Researcher: An arginine, lying beside another in a glycine-flanked loop, marks this site on the RNA-binding protein KhpA from Actinomycetota.

The target sequence is MSDLAPRAHAVLAHLCTSIVDHPDEVSIETVVDGDKAVRFDVSVHNEDMGRVIGRRGRVASAIRTVVNAAGSTEGVSCKVEFID

The starting antibody Fv, numbered sequentially along each chain, is VH: QVQLTESGPGLVAPSQSLSITCTVSGFSLTSYSVHWVRQPPGKGLEWLVVIDSDGGTDYNSALKSRLSISKDNSKSQVFLKMNSLQTDDTAMYYCARGYTMSYWGQGTTLTVSS VL: DIELTQSPATLSVTPGDSVSLSCRASQSVDDELHWYQQKSHESPRLLIKYASLRESGIPSRFSGSGSGTDFTLSINSVETEDFGMYFCQQDDSLPYTFGGGTKLEIK

Backbone model:
């Protein structure tokens, strides 16, 4: 897998595994989405989806913000998708 | 395979109450939110209400006095109740799963007419 | 309520043309803007989420851009199966709202 933003990836992995009940089921795929742009596709146990999304998507929004900030320190635009 | 299926009475008289059911399969209601959205004939979409995985709800404030949503997790059913029906409540009613509404039912038509 | 204004109301095109559909929000919705397709007698189908993320199974000829108040759905080389209604939707603020739609029709 291509890993243009290793810090952002590590932050995302840490946040997701800290939030969920089934951390061993957390899977993150990095997809190159342009020059200096990546998308992280996150899969979690189906019982954990509500935890990573949160009420009205607020947890997911916070995760996207923090991960994109980490990506900025690496010069990479980072988007996060939580895969259903 | 994720599926949502709406069922309801079809035709209802004005001032009556509506009860429609969204029956889901392929996922648990304890893990995903479900929305209700309606579409009057030939018109756009109107979001009504959501019930989250933990049972929390948010209503469209314009309709909140007439709407309630509940669910039975063990039966995989979400229930929408609407009171004081009027003819302009005539619409297709959809349920949809997920905070980005990525899966939709086929919809059920409600006609409010004398 | 956040009003989403879609323009144009109707686009008449020939298959193979490339088009852009506009959605403007009455206040910033950041990236919380999603695009749906609805063909005649069908349920809405999610195309693009968070302004630019294509949903799984959606052809690459669909793309989204924008943030804040101005958003665009682009279709590169329209196919006959693409004709129908297109709606934008925001979930930044309650109540969630949809735009009035753009009809994409054959010229």
């Amino acid at each position: 897998m291509s890993d243009l933003a290793p810090r952002a990836h590590a932050v995302l992995a840490h946040l997701c595994t800290s939030i969920v009940d089934h951390p061993d089921e957390v899977s993150i795929e990095t997809v190159v989405d342009g020059d200096k742009a990546v998308r992280f596709d996150v899969s979690v146990h189906n019982e954990d989806m509500g935890r990573v999304i949160g009420r009205r998507g607020r947890v997911a929004s916070a995760i996207r913000t923090v991960v994109n900030a980490a990506g900025s320190t690496e010069g990479v635009s980072c988007k996060v998708e939580f895969i259903d | 395979q994720v599926q949502l299926t709406e069922s309801g009475p079809g035709l209802v008289a004005p001032s009556q109450s509506l009860s429609i059911t969204c029956t889901v399969s392929g996922f648990s209601l304890t893990s995903y939110s479900v929305h209700w959205v309606r579409q009057p004939p030939g018109k756009g979409l109107e979001w009504l209400v959501v019930i989250d995985s933990d049972g929390g709800t948010d209503y469209n404030s314009a309709l909140k006095s007439r709407l309630s949503i509940s669910k039975d997790n063990s039966k995989s059913q979400v229930f929408l109740k609407m009171n004081s029906l009027q003819t302009d409540d005539t619409a297709m009613y959809y349920c949809a799963r997920g905070y980005t509404m990525s899966y939709w039912g086929q919809g059920t038509t409600l006609t409010v007419s004398s | 309520d956040i009003e989403l204004t879609q323009s144009p109301a109707t686009l008449s095109v020939t298959p193979g043309d490339s088009v852009s559909l506009s959605c403007r929000a009455s206040q910033s919705v950041d990236d919380e803007l999603h695009w749906y397709q609805q063909k005649s007698h069908e349920s809405p189908r999610l195309l693009i989420k968070y302004a630019s993320l294509r949903e799984s199974g959606i052809p690459s000829r669909f793309s989204g851009s924008g943030s804040g108040t101005d958003f665009t759905l682009s279709i590169n080389s329209v196919e006959t199966e693409d004709f129908g209604m297109y709606f934008c939707q925001q979930d930044d603020s309650l109540p969630y709202t949809f735009g009035g739609g753009t009809k994409l029709e054959i010229k």

Modeller: All structures and binding effects here are computed, not measured. Residues labelled heavy or light are the antibody's; the others are the target's.

Researcher: The first trial puts tyrosine in place of heavy Ser53, which grazes Gly50. Is less affinity predicted?

Modeller: No, more, making this the best design so far. The ring rests on Gly50, where the missing side chain probably leaves room. Arg55 also trades its salt bridges with heavy Asp52 and heavy Asp58 for one with heavy Asp54.

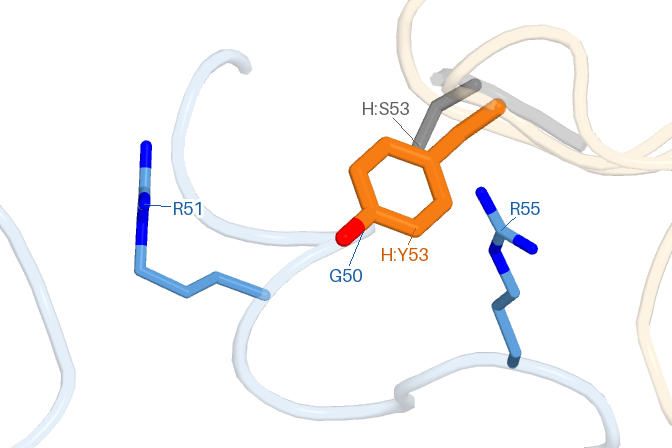
Tyrosine in place of heavy Ser53 near Gly50, Arg51 and Arg55, with the old side chain gray, the new orange and target residues blue. Dashes in these pictures mark polar contacts in a single prediction; only those that persist from model to model count as bonds in the text.

Researcher: Heavy Ser31 hydrogen-bonds to the Asn46 backbone. Would you expect histidine in its place to loosen the hold?

Modeller: No, the predicted hold is about the same, so serine stays. Histidine lies against Asn46 and Glu47, perhaps offsetting the lost bond.

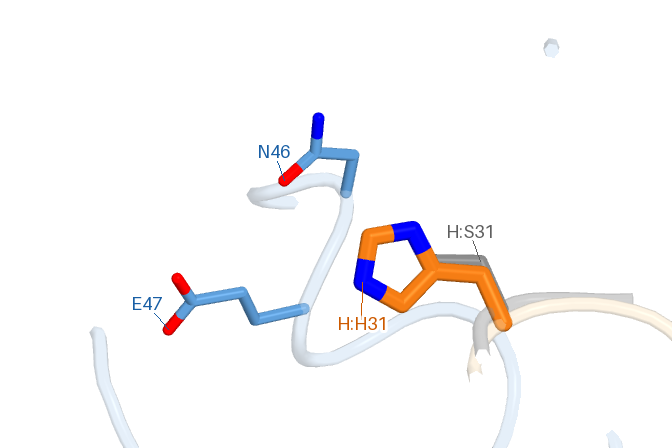
Histidine in place of heavy Ser31, with Asn46 and Glu47.

Researcher: Does that histidine help or hurt alongside glutamine in place of heavy Tyr99, which touches Ile53 and Gly57?

Modeller: The pair helps predicted binding greatly, and both carry forward. Glutamine nestles against Arg56 and Gly57, hydrogen-bonding to the latter's backbone. Since histidine alone changes little, the likely source is this flexible amide suiting the loop.

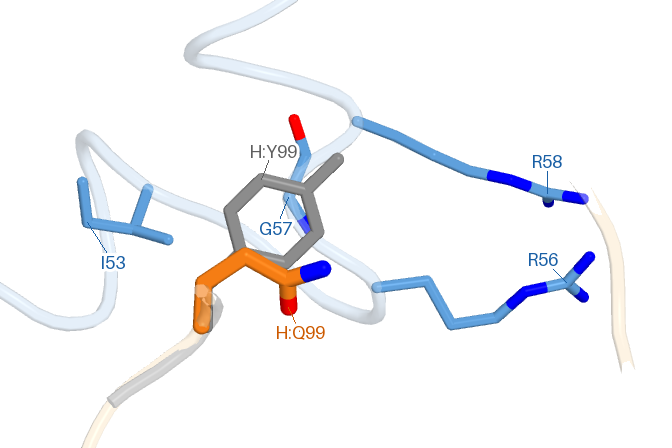
Glutamine in place of heavy Tyr99, with Ile53, Arg56, Gly57 and Arg58.

Researcher: Take aspartate in place of heavy Tyr53, on Gly50; arginines in place of light Lys49 and Ser52, which bond to Glu81 and Lys79 respectively; and phenylalanine in place of light Leu94, on Arg56. Should these enter affinity maturation?

Modeller: No, predicted binding falls sharply. The complex has no reliable modelled arrangement, so contacts cannot explain why.

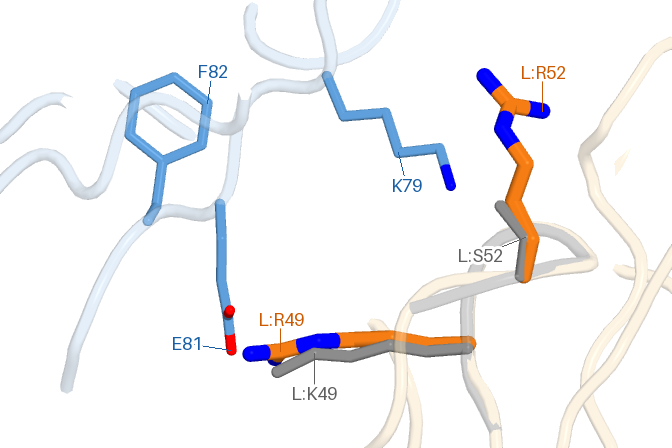
Arginines in place of light Lys49 and Ser52, overlaid on the earlier pose, with Lys79, Glu81 and Phe82.

Researcher: Consider tryptophan in place of heavy Tyr32, which touches Met49 and Asp84. In the light chain, methionine replaces Ser52, bonded to Lys79; proline replaces Leu53, against Arg39 and Lys79; and aspartate replaces Tyr96, grazing Arg56. Does this retain less affinity?

Modeller: Yes, far less is predicted, so it is dropped. Tryptophan reaches Ile53 and Asp84, and aspartate pairs with Arg56, but methionine and proline lose contact. Heavy Gln99 loses its Gly57 bond, and light Asp31 and Glu32 their salt bridges to Arg64. These losses plausibly outweigh the gains.

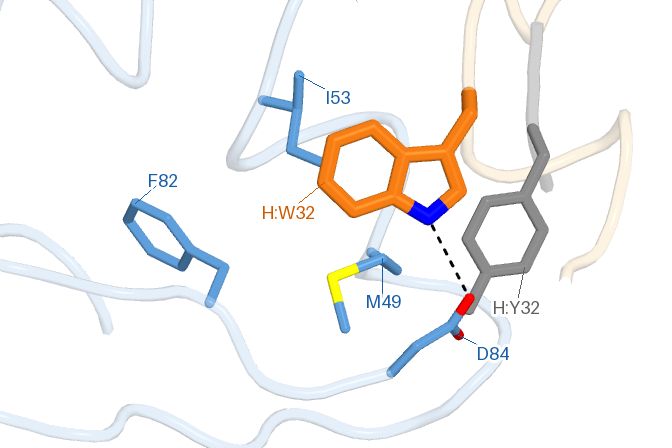
Tryptophan in place of heavy Tyr32, with Met49, Ile53, Phe82 and Asp84.

Researcher: Heavy Arg97 forms a salt bridge with Asp84. Would tyrosine in its place loosen the hold?

Modeller: Yes, the predicted hold loosens greatly, so arginine stays. Tyrosine finds no stable partner, suggesting that this acidic end of the target needs a positive charge opposite.

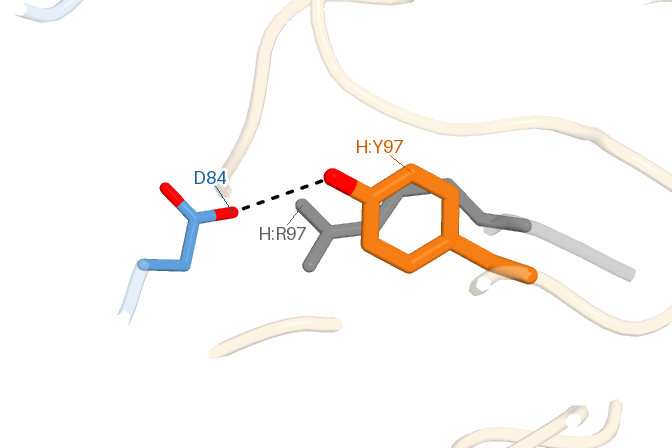
Tyrosine in place of heavy Arg97, with Asp84.

Researcher: Take glutamate in place of heavy Asp52, against Arg55; tryptophan in place of heavy Gly56, grazing Arg55; asparagine in place of heavy Ser102, grazing Asp84; and glycine in place of light Asp30, which lacks a steady contact. Help or hurt?

Modeller: They help predicted binding, giving the best design so far. Glutamate keeps touching Arg55 and bonds to the Arg56 backbone, tryptophan lies against Arg55, and asparagine hydrogen-bonds to Asp84. Glycine makes no lasting contact. Longer reach may explain the gain, though no replacement is isolated.

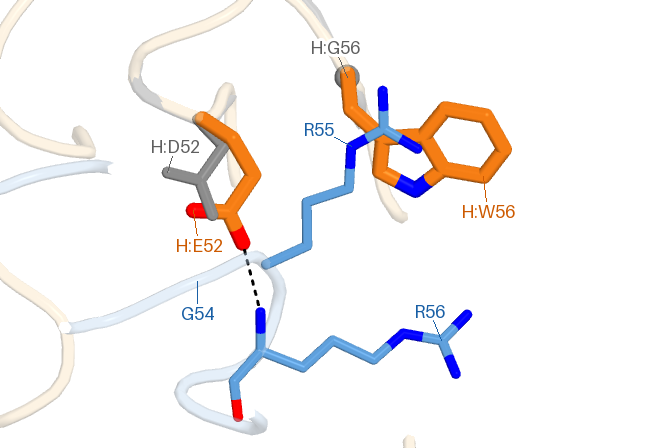
Glutamate and tryptophan in place of heavy Asp52 and Gly56, with Gly54, Arg55 and Arg56.

Researcher: Heavy Gln99 now bonds to the Arg56 and Gly57 backbone, and light Tyr50 leans on Arg64. Should tyrosine in place of the first and aspartate in place of the second go forward?

Modeller: No, they seem to undermine modelled binding. Both bond to Arg64, and tyrosine touches Ile53 and the loop, but the backbone bonds disappear, which may be the cost.

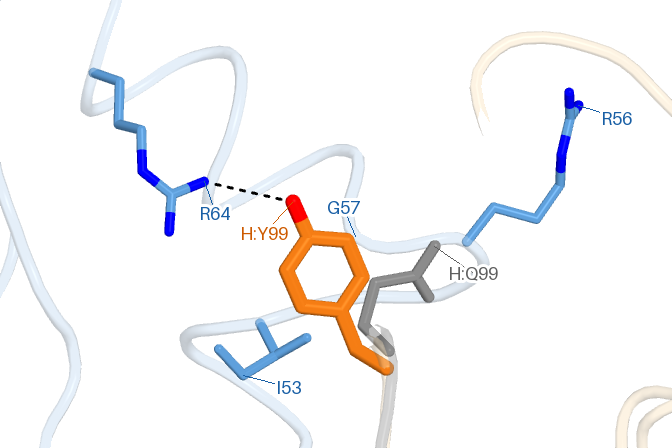
Tyrosine in place of heavy Gln99, with Ile53, Arg56, Gly57 and Arg64.

Researcher: Suppose isoleucine replaces heavy Tyr32, on Met49 and Asp84; glutamate replaces heavy Asp54, paired with Arg55; tryptophan replaces heavy Gln99, bonded to the loop; and asparagine replaces light Leu53, on Arg39 and Lys79. Is less affinity expected?

Modeller: Yes, much less, so none is kept. Isoleucine loses Met49, asparagine loses Arg39, and glutamate loses Arg55, though heavy Asp58 picks it up. Tryptophan touches Ile53 and Gly57 without backbone bonds. Any of these could contribute.

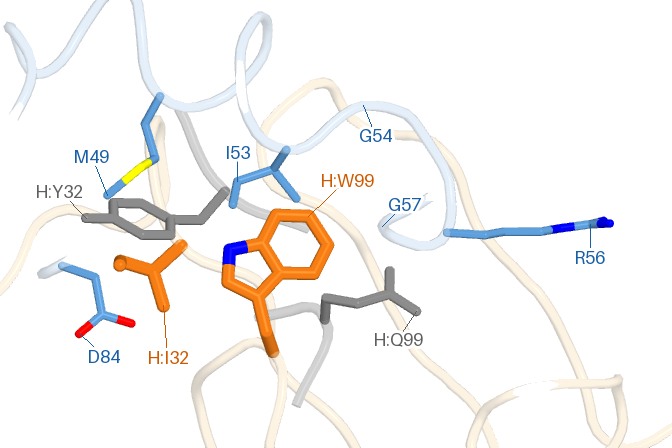
Tryptophan and isoleucine in place of heavy Gln99 and Tyr32, with Met49, Ile53, Arg56, Gly57 and Asp84.

Researcher: Would phenylalanine in place of heavy Tyr53, on Gly50, and glutamine in place of light Leu94, on Arg56, loosen the hold?

Modeller: Yes, the predicted hold loosens, and both are dropped. Phenylalanine still covers Gly50, while glutamine leaves Arg56. That lost contact may matter, though so might the missing hydroxyl.

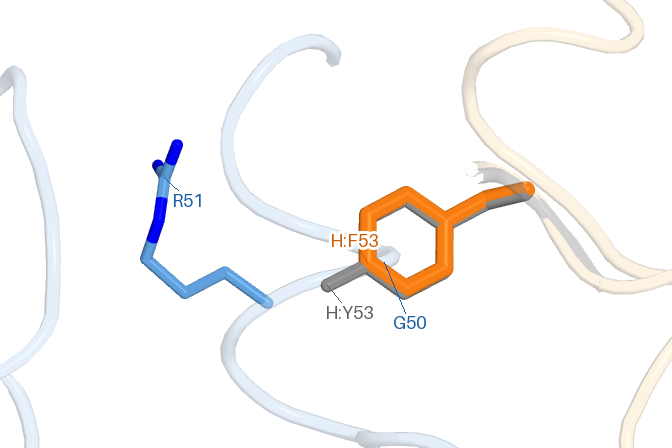
Phenylalanine in place of heavy Tyr53, with Gly50 and Arg51.

Researcher: Does tyrosine alone in place of light Leu94, beside Arg56, help or hurt?

Modeller: It hurts predicted binding, so leucine stays. Tyrosine still touches Arg56, leaving the decline unexplained by contacts.

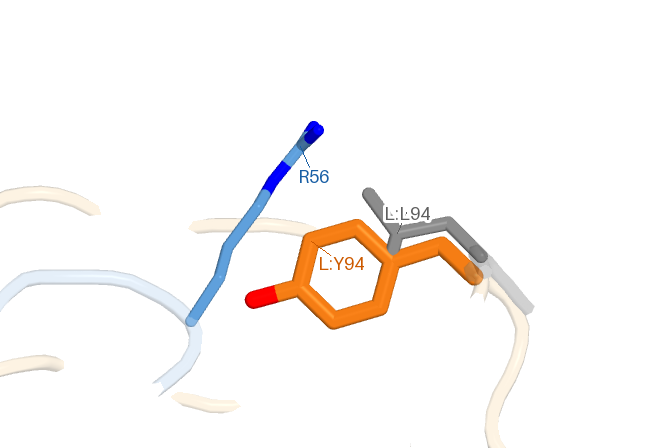
Tyrosine in place of light Leu94, with Arg56.

Researcher: Should valine in place of that leucine go forward?

Modeller: It is optional; predicted binding barely moves, and leucine remains. Valine also touches Arg56, so a modest aliphatic group seems sufficient against the arginine's hydrocarbon stem.

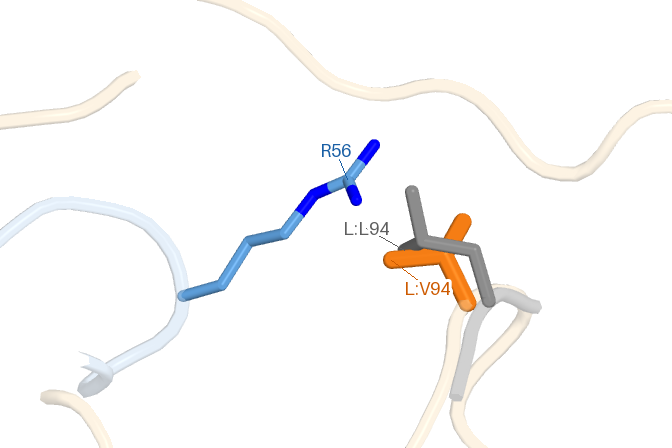
Valine in place of light Leu94, with Arg56.

Researcher: Take leucine in place of heavy His31, touching Asn46, Glu47 and Gly50; asparagine in place of heavy Tyr32, on Met49 and Asp84; tyrosine in place of heavy Arg97, paired with Asp84; and glutamine in place of light Leu94, on Arg56. Does this retain less affinity?

Modeller: Yes, far less is predicted, so it is discarded. Leucine keeps only Asn46, asparagine and tyrosine disengage, and glutamine merely brushes Arg56. Heavy Asn102 also releases Asp84. Losing heavy Arg97, costly on its own, could explain much of this.

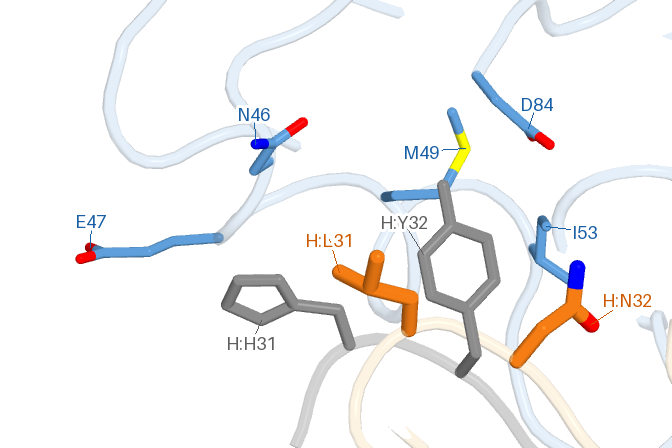
Leucine and asparagine in place of heavy His31 and Tyr32, with Asn46, Glu47, Met49, Ile53 and Asp84.

Researcher: Consider tyrosine in place of heavy Asp54, paired with Arg55. In the light chain, methionine replaces Tyr50, on Arg64; glutamine replaces Glu55, near the like-charged Glu81; and arginine replaces Tyr96, grazing Arg56. Would the hold loosen?

Modeller: Yes, the predicted hold is much looser, and these are dropped. No trustworthy pose emerges, so it is only a guess that removing an acid and adding an arginine suit the basic loop poorly.

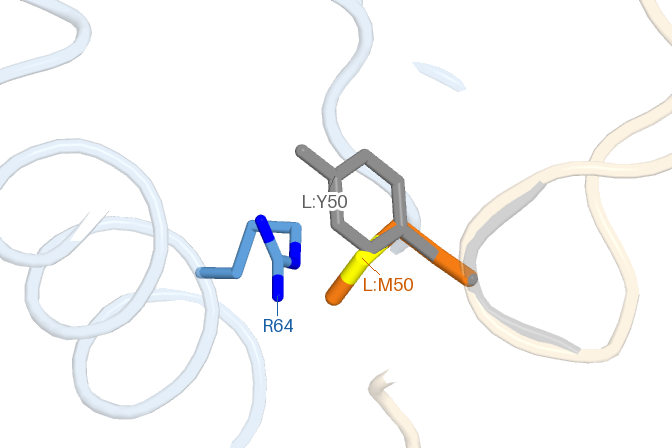
Methionine in place of light Tyr50, overlaid on the earlier pose, with Arg64.

Researcher: Does glutamate in place of heavy Trp56, which lies against Arg55, help or hurt?

Modeller: Neither, by prediction, so tryptophan stays. Glutamate also lies along Arg55, suggesting that a ring is unnecessary.

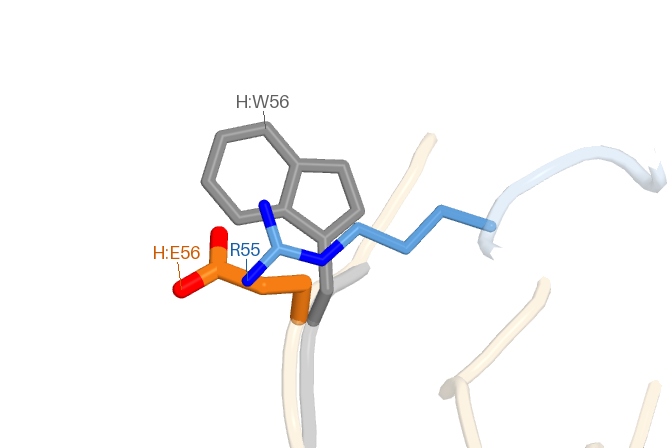
Glutamate in place of heavy Trp56, with Arg55.

Researcher: Should lysine in place of heavy Arg97, paired with Asp84, and isoleucine in place of light Leu53, on Arg39 and Lys79, enter maturation?

Modeller: They are optional; predicted binding is about level, and neither is adopted. Isoleucine keeps only Lys79, and heavy Tyr32 slips off Asp84. Lysine preserves the salt bridge, so charge probably matters more than shape.

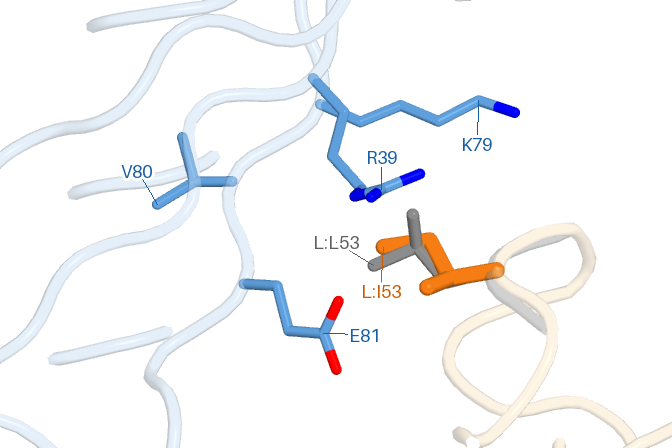
Isoleucine in place of light Leu53, with Arg39, Lys79, Val80 and Glu81.

Researcher: Which design is best overall?

Modeller: The seventh trial's, predicted to bind far better than the start. It carries heavy His31, Glu52, Tyr53, Trp56, Gln99 and Asn102, plus light Gly30.

Its sequence is VH: QVQLTESGPGLVAPSQSLSITCTVSGFSLTHYSVHWVRQPPGKGLEWLVVIEYDGWTDYNSALKSRLSISKDNSKSQVFLKMNSLQTDDTAMYYCARGQTMNYWGQGTTLTVSS VL: DIELTQSPATLSVTPGDSVSLSCRASQSVGDELHWYQQKSHESPRLLIKYASLRESGIPSRFSGSGSGTDFTLSINSVETEDFGMYFCQQDDSLPYTFGGGTKLEIK

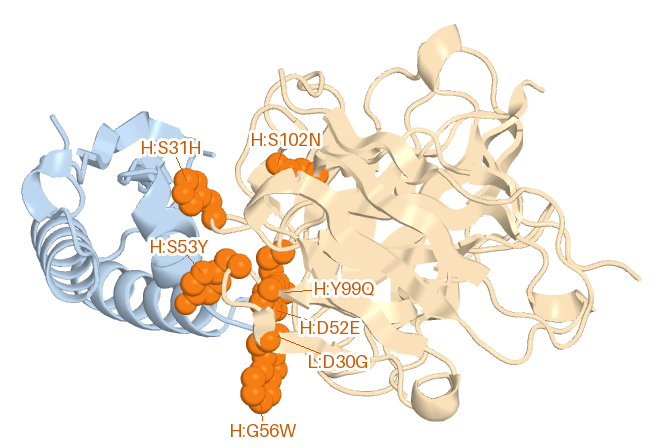
The final complex, target pale blue and binder pale orange, with changed side chains as orange spheres.

Researcher: What does this target want from a binder?

Modeller: The predictions favor a positive charge at heavy 97 for Asp84, glutamine at heavy 99 for the loop backbone, tyrosine at heavy 53 over Gly50, and leucine or valine at light 94 against Arg56. The best model also sets acids at heavy 52, 54 and 58 around Arg55 and Arg56, acids at light 31 and 32 against Arg64, heavy Tyr32 on Met49 and light Lys49 on Glu81, though their individual worth is untested. Heavy 31 and 56 show some tolerance. The predictions disfavor losing the charge at heavy 97, tyrosine at light 94 and, less certainly, aromatic rings at heavy 99.